The target is a putative bacterial tRNA (cytidine(34)-2'-O)-methyltransferase.

Target sequence: MMNIVLYEPEIPANTGNIGRTCAATGTKLHLIEPLGFHLDEKSIKRAGMDYWKEVNVQRYMSFQDFLKKNDTAEIYMATTKAKYIYTEVSYHKDAYIMFGKESGGIPEELLVEYEEKCIRIPMLDNIRSLNLSNSVSIVLFEALRQQNFKNMKLEGKLHRLHWKD

Starting minibinder sequence: NPELEKFQRDLFQEVREEARKINQVIDDLIDAGASEEAIQAAKDIKSALQDILELIQDEDFISDLFKAVQ

Modelled complex:
């Protein structure tokens, strides 16, 4: 099972979009507090996140709390500062892929501890970064591709017409 | 406005730091076996800090606050 870890996420729409992606892929979502928003039942309903009940989500009081509860986790860190492209890494079958806060990413104090596990998405020169939810989807689906999209529906059907042979 | 953007970012970071501290206080209270009332008071402070974080991201609120402190 793949795992996505959000370090101190700030924008509820991004977390909501990531939650939908996780639900669609059988991925567990891990939220490291503090969050920039409330994630109680009223706030979820007000934000229009009606699918949130289907998200396999766990919250943690801190990064240290996350580590205590996941002490055998193989953690990869997504950062624009990494020296490896996200396709150059072999992801563990139960990989934890961590993304940082929208305003500043993952603290460098954490990144240096995971130097060989840091990965980046290639971008044009002078581009700051991608939206957090887009970045998660790109890296998650590369990890899923390495598993040959195991247990996923690989073919679709048209509603009114038929695909030609 | 770069000055407003810096004001917003700096304020958000300051309040987030307080939210980290309150999380640590909650952990410490639980580990010490503190009363339900003490733990709930710390959780209420955490909730208030999250309200403030949401307000800081509201464009009208942060703009009005920036003007008020000039």
């Amino acid at each position: 099972m793949m795992n996505i870890v959000l370090y101190e996420p700030e924008i509820p729409a991004n977390t909501g979009n990531i939650g939908r992606t996780c639900a669609a892929t059988g991925t567990k979502l891990h939220l490291i507090e503090p969050l920039g928003f409330h994630l109680d039942e009223k706030s979820i309903k007000r934000a229009g996140m009606d699918y949130w009940k289907e998200v396999n989500v766990q919250r943690y009081m801190s990064f240290q709390d996350f580590l205590k509860k996941n002490d055998t986790a193989e953690i990869y860190m997504a950062t624009t500062k990494a020296k490896y492209i996200y396709t150059e890494v072999s992801y563990h079958k139960d990989a934890y892929i961590m993304f940082g806060k929208e305003s500043g990413g993952i603290p460098e104090e954490l990144l240096v501890e995971y130097e060989e596990k840091c990965i980046r998405i290639p971008m044009l020169d002078n581009i700051r970064s991608l939206n957090l939810s887009n970045s998660v989807s790109i890296v998650l689906f590369e990890a899923l591709r390495q598993q040959n999209f195991k247990n996923m529906k690989l073919e679709g059907k048209l509603h009114r017409l038929h695909w030609k042979d | 406005n770069p000055e407003l953007e810096k004001f917003q970012r700096d304020l958000f970071q300051e309040v987030r730091e307080e939210a980290r501290k309150i999380n640590q206080v909650i952990d410490d209270l639980i580990d010490a076996g503190a009363s339900e009332e003490a733990i709930q008071a710390a959780k209420d402070i955490k909730s208030a800090l999250q309200d403030i974080l949401e307000l800081i991201q509201d464009e009208d609120f942060i703009s009005d606050l920036f003007k008020a402190v000039q």

All structures and binding outcomes described here were predicted by computer, and none was measured in an assay.

The first trial put Lys46Tyr into the binder's second helix, and predicted binding was far weaker. Lys46 had formed a salt bridge with the target's Glu33, despite lying near the like charge of target Arg59. A neutral tyrosine cannot keep that bridge, but the complex was too uncertain to show what the ring did instead. The starting sequence remained the working design.

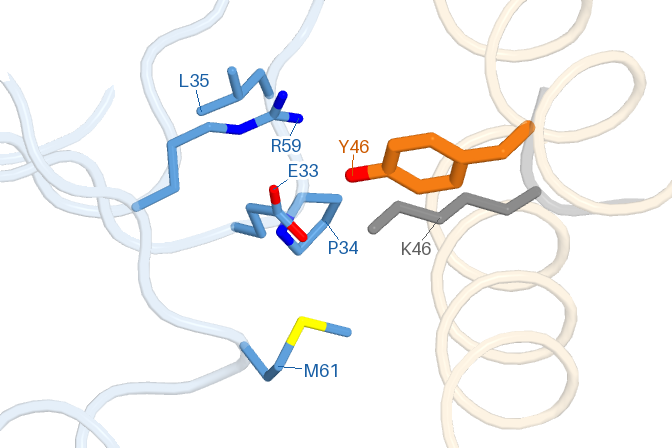
Lys46Tyr beside target Glu33, Pro34 and Arg59, with the old side chain in gray, the new one in orange and target residues in blue. These views use one predicted model apiece and draw its polar contacts as dashes; only those that persist from model to model count as bonds in the text.

Trial 2 combined Arg16Glu and Asn23Val in the first helix and came out far behind in the prediction. Arg16 had made salt bridges to the target's Glu8 and Glu10, while Asn23 had hydrogen-bonded to target Glu33 and the backbone of Met61. The variant could not be placed reliably. Facing two glutamates with a third, or removing the amide, could each have been responsible.

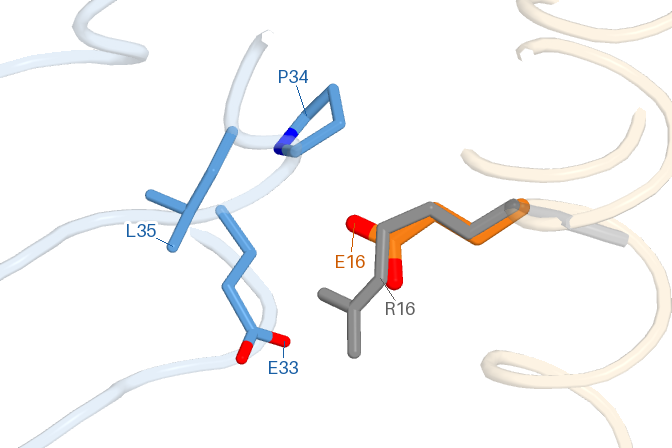
Arg16Glu with target Glu33, Pro34 and Leu35, the old binder superimposed on the new pose.

In trial 3, Phe12Trp with Lys46Arg was far inferior by the score. Phe12 had rested against the target's Glu10, and Lys46 had paired with its Glu33. Both mutations preserved chemical character while adding size, so crowding was a possible cause, though there was no trustworthy structure to check.

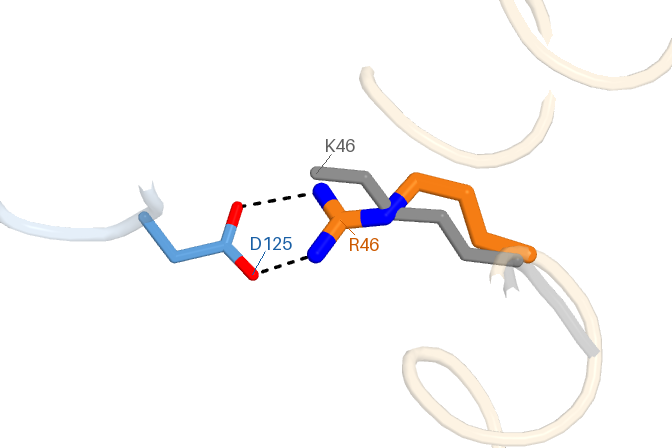
Lys46Arg with target Asp125, the old binder overlaid on the new pose.

Trial 4 made Asp27Leu alone, in the first helix, and predicted binding was stronger. Both side chains lay against the target's Met61. A methionine is a poor partner for a carboxylate, which is costly to strip of water, so leucine probably turned the same contact into a more favorable hydrophobic one. This variant became the working design.

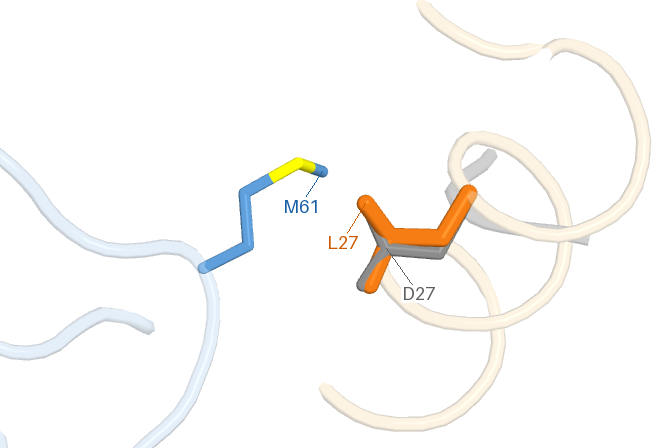
Asp27Leu beside target Met61.

Ile26Leu and Lys46Gly, in trial 5, came out far behind that design in the prediction. Ile26 had touched the target's Met61, and Lys46 had still held its bridge to target Glu33. No dependable binding mode emerged. Glycine removes the charge and tends to loosen a helix, but its effect could not be separated from the change of shape at position 26.

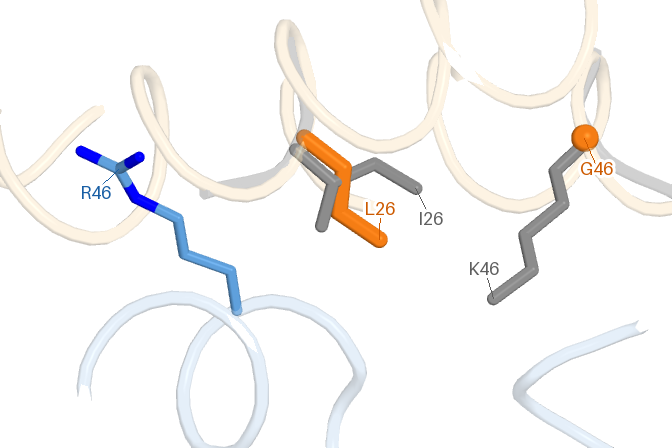
Lys46Gly and Ile26Leu with target Arg46, the old binder superimposed on the new pose.

Trial 6 repeated Lys46Tyr, now with Leu27 present, and was inferior by the score. The tyrosine lay across the target's Glu33 and Pro34 and hydrogen-bonded to Glu33 and the Leu35 backbone, while binder Leu27 reached target Asp65. However, Glu33 lost both its salt bridge and its hydrogen bond from binder Asn23. The new contacts apparently did not repay those losses.

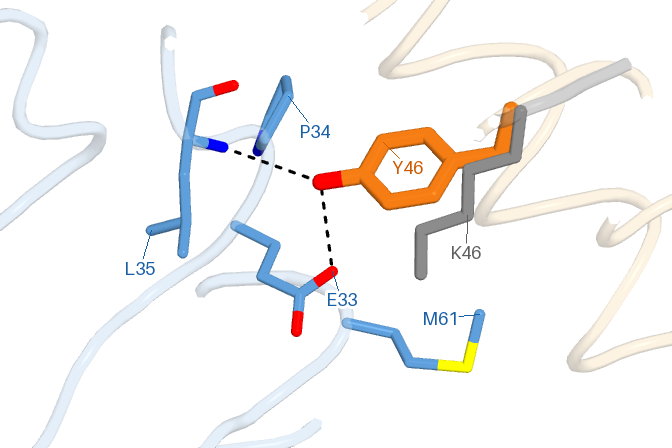
Lys46Tyr among target Glu33, Pro34, Leu35 and Met61.

With Arg16Asp in trial 7, predicted binding was much weaker. Besides bridging the target's Glu8 and Glu10, the arginine had leaned on its Pro34 and Lys101. The aspartate variant had no reliable placement, but as a single mutation it showed that position 16 mattered. A short acid would be expected to lose that reach and repel both glutamates.

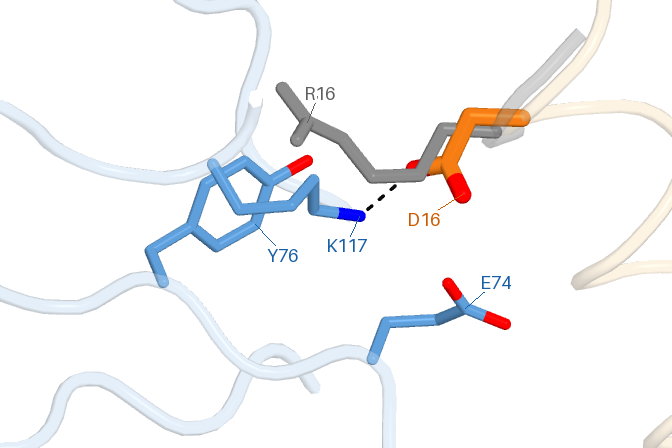
Arg16Asp with target Glu74, Tyr76 and Lys117, the old binder overlaid on the new pose.

Trial 8 paired Arg20His with Leu53His and was far inferior by the score. From the first helix, Arg20 had supplied another salt bridge to the target's Glu8 and touched Pro34. From the second, Leu53 had covered target Gly36. Histidine, polar and mostly uncharged, seemed a poor substitute in either role, although the modelled complex was too doubtful to confirm this.

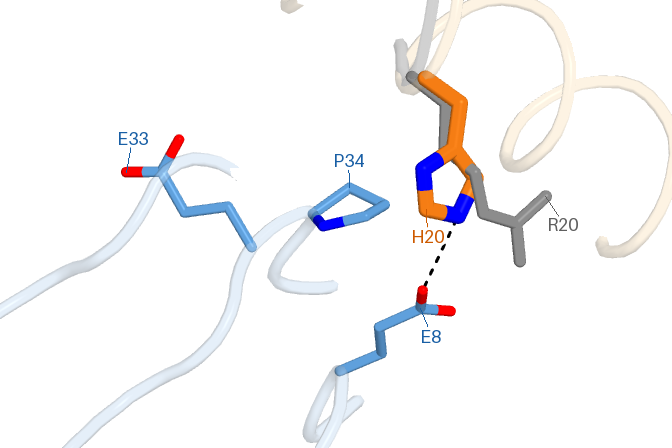
Arg20His near target Glu8, Glu33 and Pro34.

Trial 9 paired Lys46Tyr with Leu53Met and came out ahead in the prediction. Tyr46 made the same contacts as in trial 6, and binder Asn23 again lost its bond to target Glu33. Met53, like the leucine, sat on the target's Gly36. Elsewhere in the binder, Gln50 gained a hydrogen bond to the target's Leu35 backbone, while Arg20 and Leu27 settled against target Glu8 and Asp65, respectively.

Only Met53 distinguished this variant from trial 6, so the methionine made the difference, at least alongside Tyr46. Its flexible, unbranched chain may have let the helix sit better against the target's loop. Both mutations joined Leu27 in the working design.

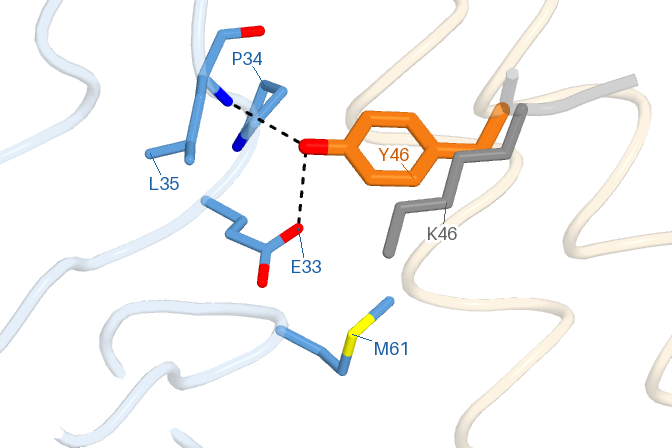
Lys46Tyr with target Glu33, Pro34, Leu35 and Met61.

Asp51Thr and Met53Val, in trial 10, left predicted binding far weaker. Asp51 had hydrogen-bonded to the target's His38 through both side chain and backbone, and Met53 had covered target Gly36. The new arrangement was uncertain. Both replacements branch at the beta carbon, which helices tolerate less well, and valine may also have been too short.

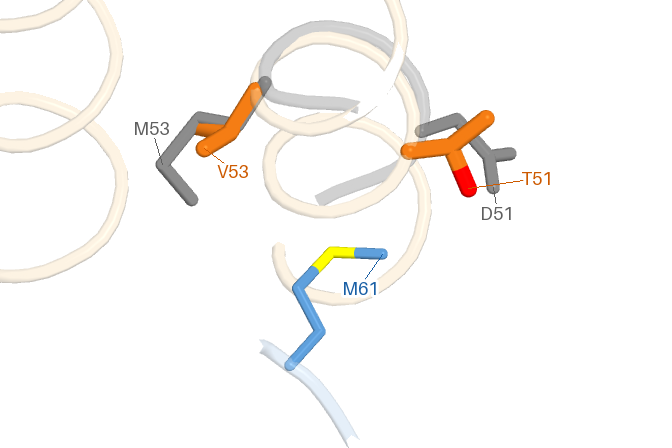
Met53Val and Asp51Thr with target Met61, the old binder superimposed on the new pose.

Trial 11, Arg20Leu with Glu54Asn, fell far behind in the prediction. Leucine could not retain Arg20's salt bridge to the target's Glu8. Glu54 had lain against target Phe37 and hydrogen-bonded to the His38 backbone, and no credible structure showed whether asparagine did likewise. Together with trial 8, this suggested a need for Arg20 without isolating it.

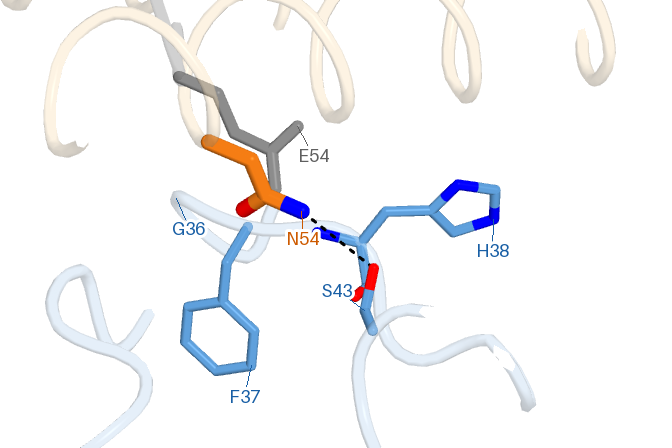
Glu54Asn near target Gly36, Phe37, His38 and Ser43.

In trial 12, Arg16Asn with Ser47Tyr was far inferior by the score. Asn16 offered a hydrogen bond to the target's Glu8 in place of the arginine's salt bridges and packing. Tyr47 kept the serine's backbone bond to target His38 and added side-chain contact with it. Binder Gln13 gained a bond to target Ser103, while binder Gln57 lost one to the target's Gly36 backbone. The missing charge pairs probably outweighed the gains, though Tyr47 may have shared the blame.

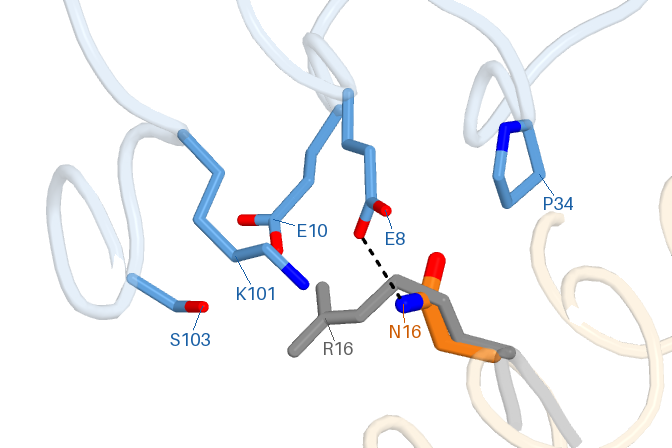
Arg16Asn among target Glu8, Glu10, Pro34, Lys101 and Ser103.

Trial 13 introduced Ala19Gly and Ile26Leu, and predicted binding was much weaker. Ala19 had set its methyl group against the target's Pro34, and Ile26 had met target Met61. Glycine would remove the former contact and soften the helix, but the binder could not be positioned with confidence. Leu26 had also been present in trial 5, so it remained a suspect.

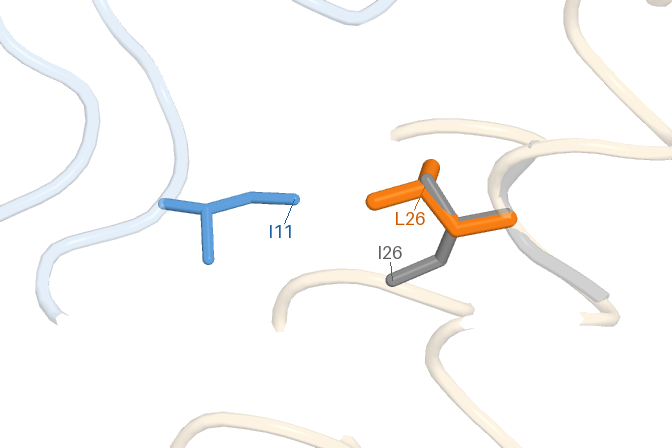
Ile26Leu with target Ile11, the old binder overlaid on the new pose.

Trial 14 brought in Ile26Thr and Glu54Val and was superior by the score. Thr26 stayed against the target's Met61, whereas Val54 gave up the glutamate's packing and hydrogen bond and only grazed target Gly36, Phe37 and His38. The target's Glu33 regained its hydrogen bond from binder Asn23 and lost the one from Tyr46. Binder Arg16 and Arg20 kept their salt bridges to target Glu8 but no longer packed against it.

These contacts did not readily explain the gain, and neither mutation could be credited alone. Both were carried into the working design.

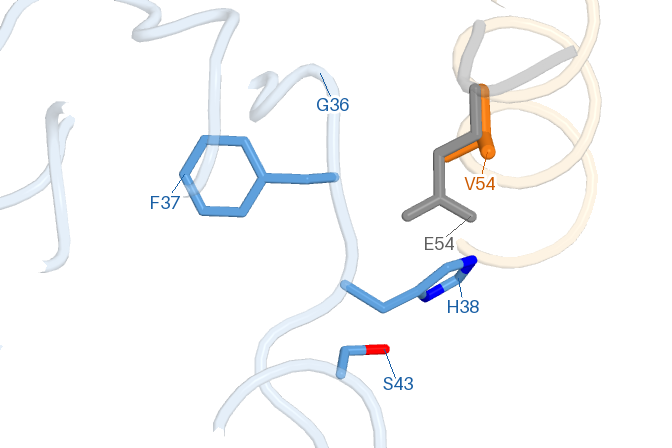
Glu54Val near target Gly36, Phe37, His38 and Ser43.

Asn23Gln and Val54Arg, in trial 15, came out far behind in the prediction. Gln23 still bonded to the target's Glu33 and touched Met61, but lost the asparagine's hydrogen bond to the Met61 backbone. Arg54 reached target Pro12 and Phe37. At target Gly36, binder Met53 gained contact while Gln57 lost its backbone bond. The longer amide may have been out of register, or the bulky arginine may have shifted the second helix.

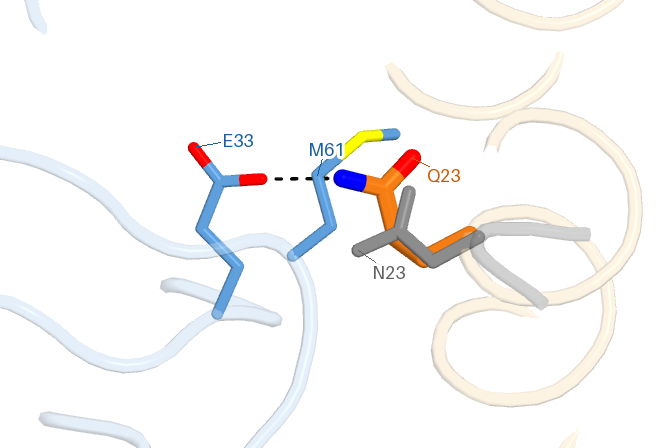
Asn23Gln beside target Glu33 and Met61.

Trial 16 combined Arg16Val with the reversion Val54Glu, and predicted binding was weaker. Val16 scarcely reached the target, leaving its Glu8 and Glu10 without that arginine's bridges. Glu54 recovered its contacts with target Phe37 and His38, and binder Gln13 formed hydrogen bonds to target Glu10, Lys101 and Ser103. These may have partly cushioned the loss.

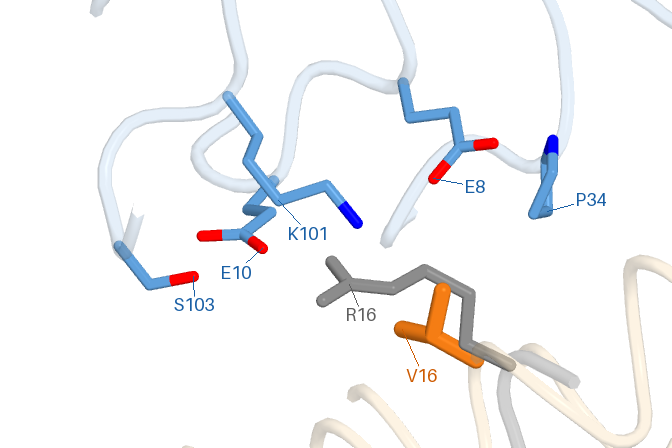
Arg16Val among target Glu8, Glu10, Pro34, Lys101 and Ser103.

In trial 17, Arg16Tyr with Val54Thr was inferior by the score. Tyr16 packed broadly and hydrogen-bonded to the target's backbone at Glu8, Pro9, Pro34 and Gly36, while Thr54, like valine, hardly made contact. Binder Gln13 and Gln50 gained interactions, but Asn23 lost its bonds to target Glu33 and Met61, and Leu27 left target Asp65. Even a well-nestled ring apparently could not make up for the lost salt bridges and hydrogen bonds.

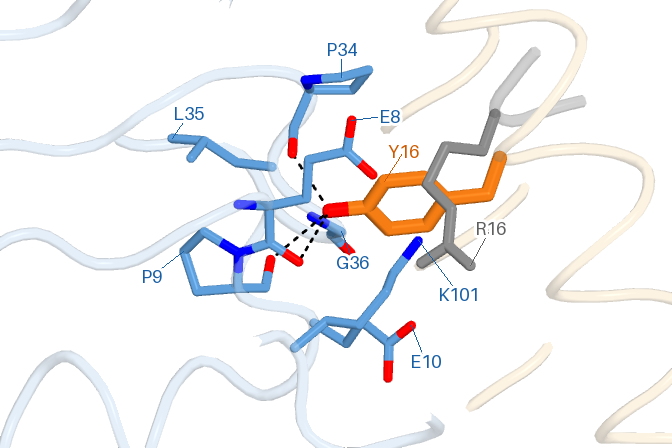
Arg16Tyr among target Glu8, Pro9, Glu10, Pro34 and Gly36.

The best design overall was that of trial 14, carrying Ile26Thr, Asp27Leu, Lys46Tyr, Leu53Met and Glu54Val. Its interface was modelled with confidence, and its predicted binding was far stronger than that of the starting design.

Final sequence: NPELEKFQRDLFQEVREEARKINQVTLDLIDAGASEEAIQAAKDIYSALQDIMVLIQDEDFISDLFKAVQ

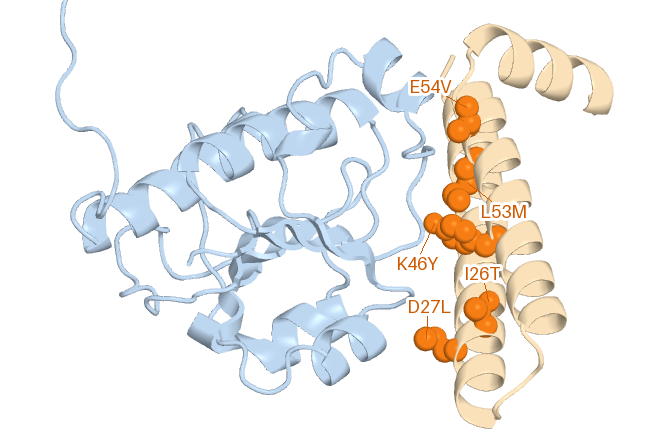
The whole final complex, with the target in pale blue, the binder in pale orange and side chains that differ from the start as orange spheres.

On the binder's first helix, the predictions favored arginines at 16 and 20 facing the target's acidic Glu8 and Glu10 patch, despite the nearby target Lys101. The evidence was firmest at 16, where every variant lacking arginine fell behind. The favored design also kept Phe12 against target Glu10, a small Ala19 against target Pro34, and Asn23 linking target Glu33 to the Met61 backbone. Beside that methionine, leucine was preferred to aspartate at 27, and threonine was accommodated at 26.

On the second helix, the predictions favored Tyr46 over the target's Glu33 and Pro34 only when accompanied by Met53, even though the methionine was not a clear contact in the final model. Polar Gln50, Asp51 and Gln57 supplied hydrogen bonds to the target's loop backbones and His38, while position 54 needed little contact. The changes to avoid were an acid at 16 and, less certainly because they came in pairs, removing Arg20, replacing Asn23, or placing glycine at 19 or 46, leucine at 26, or histidine or valine at 53.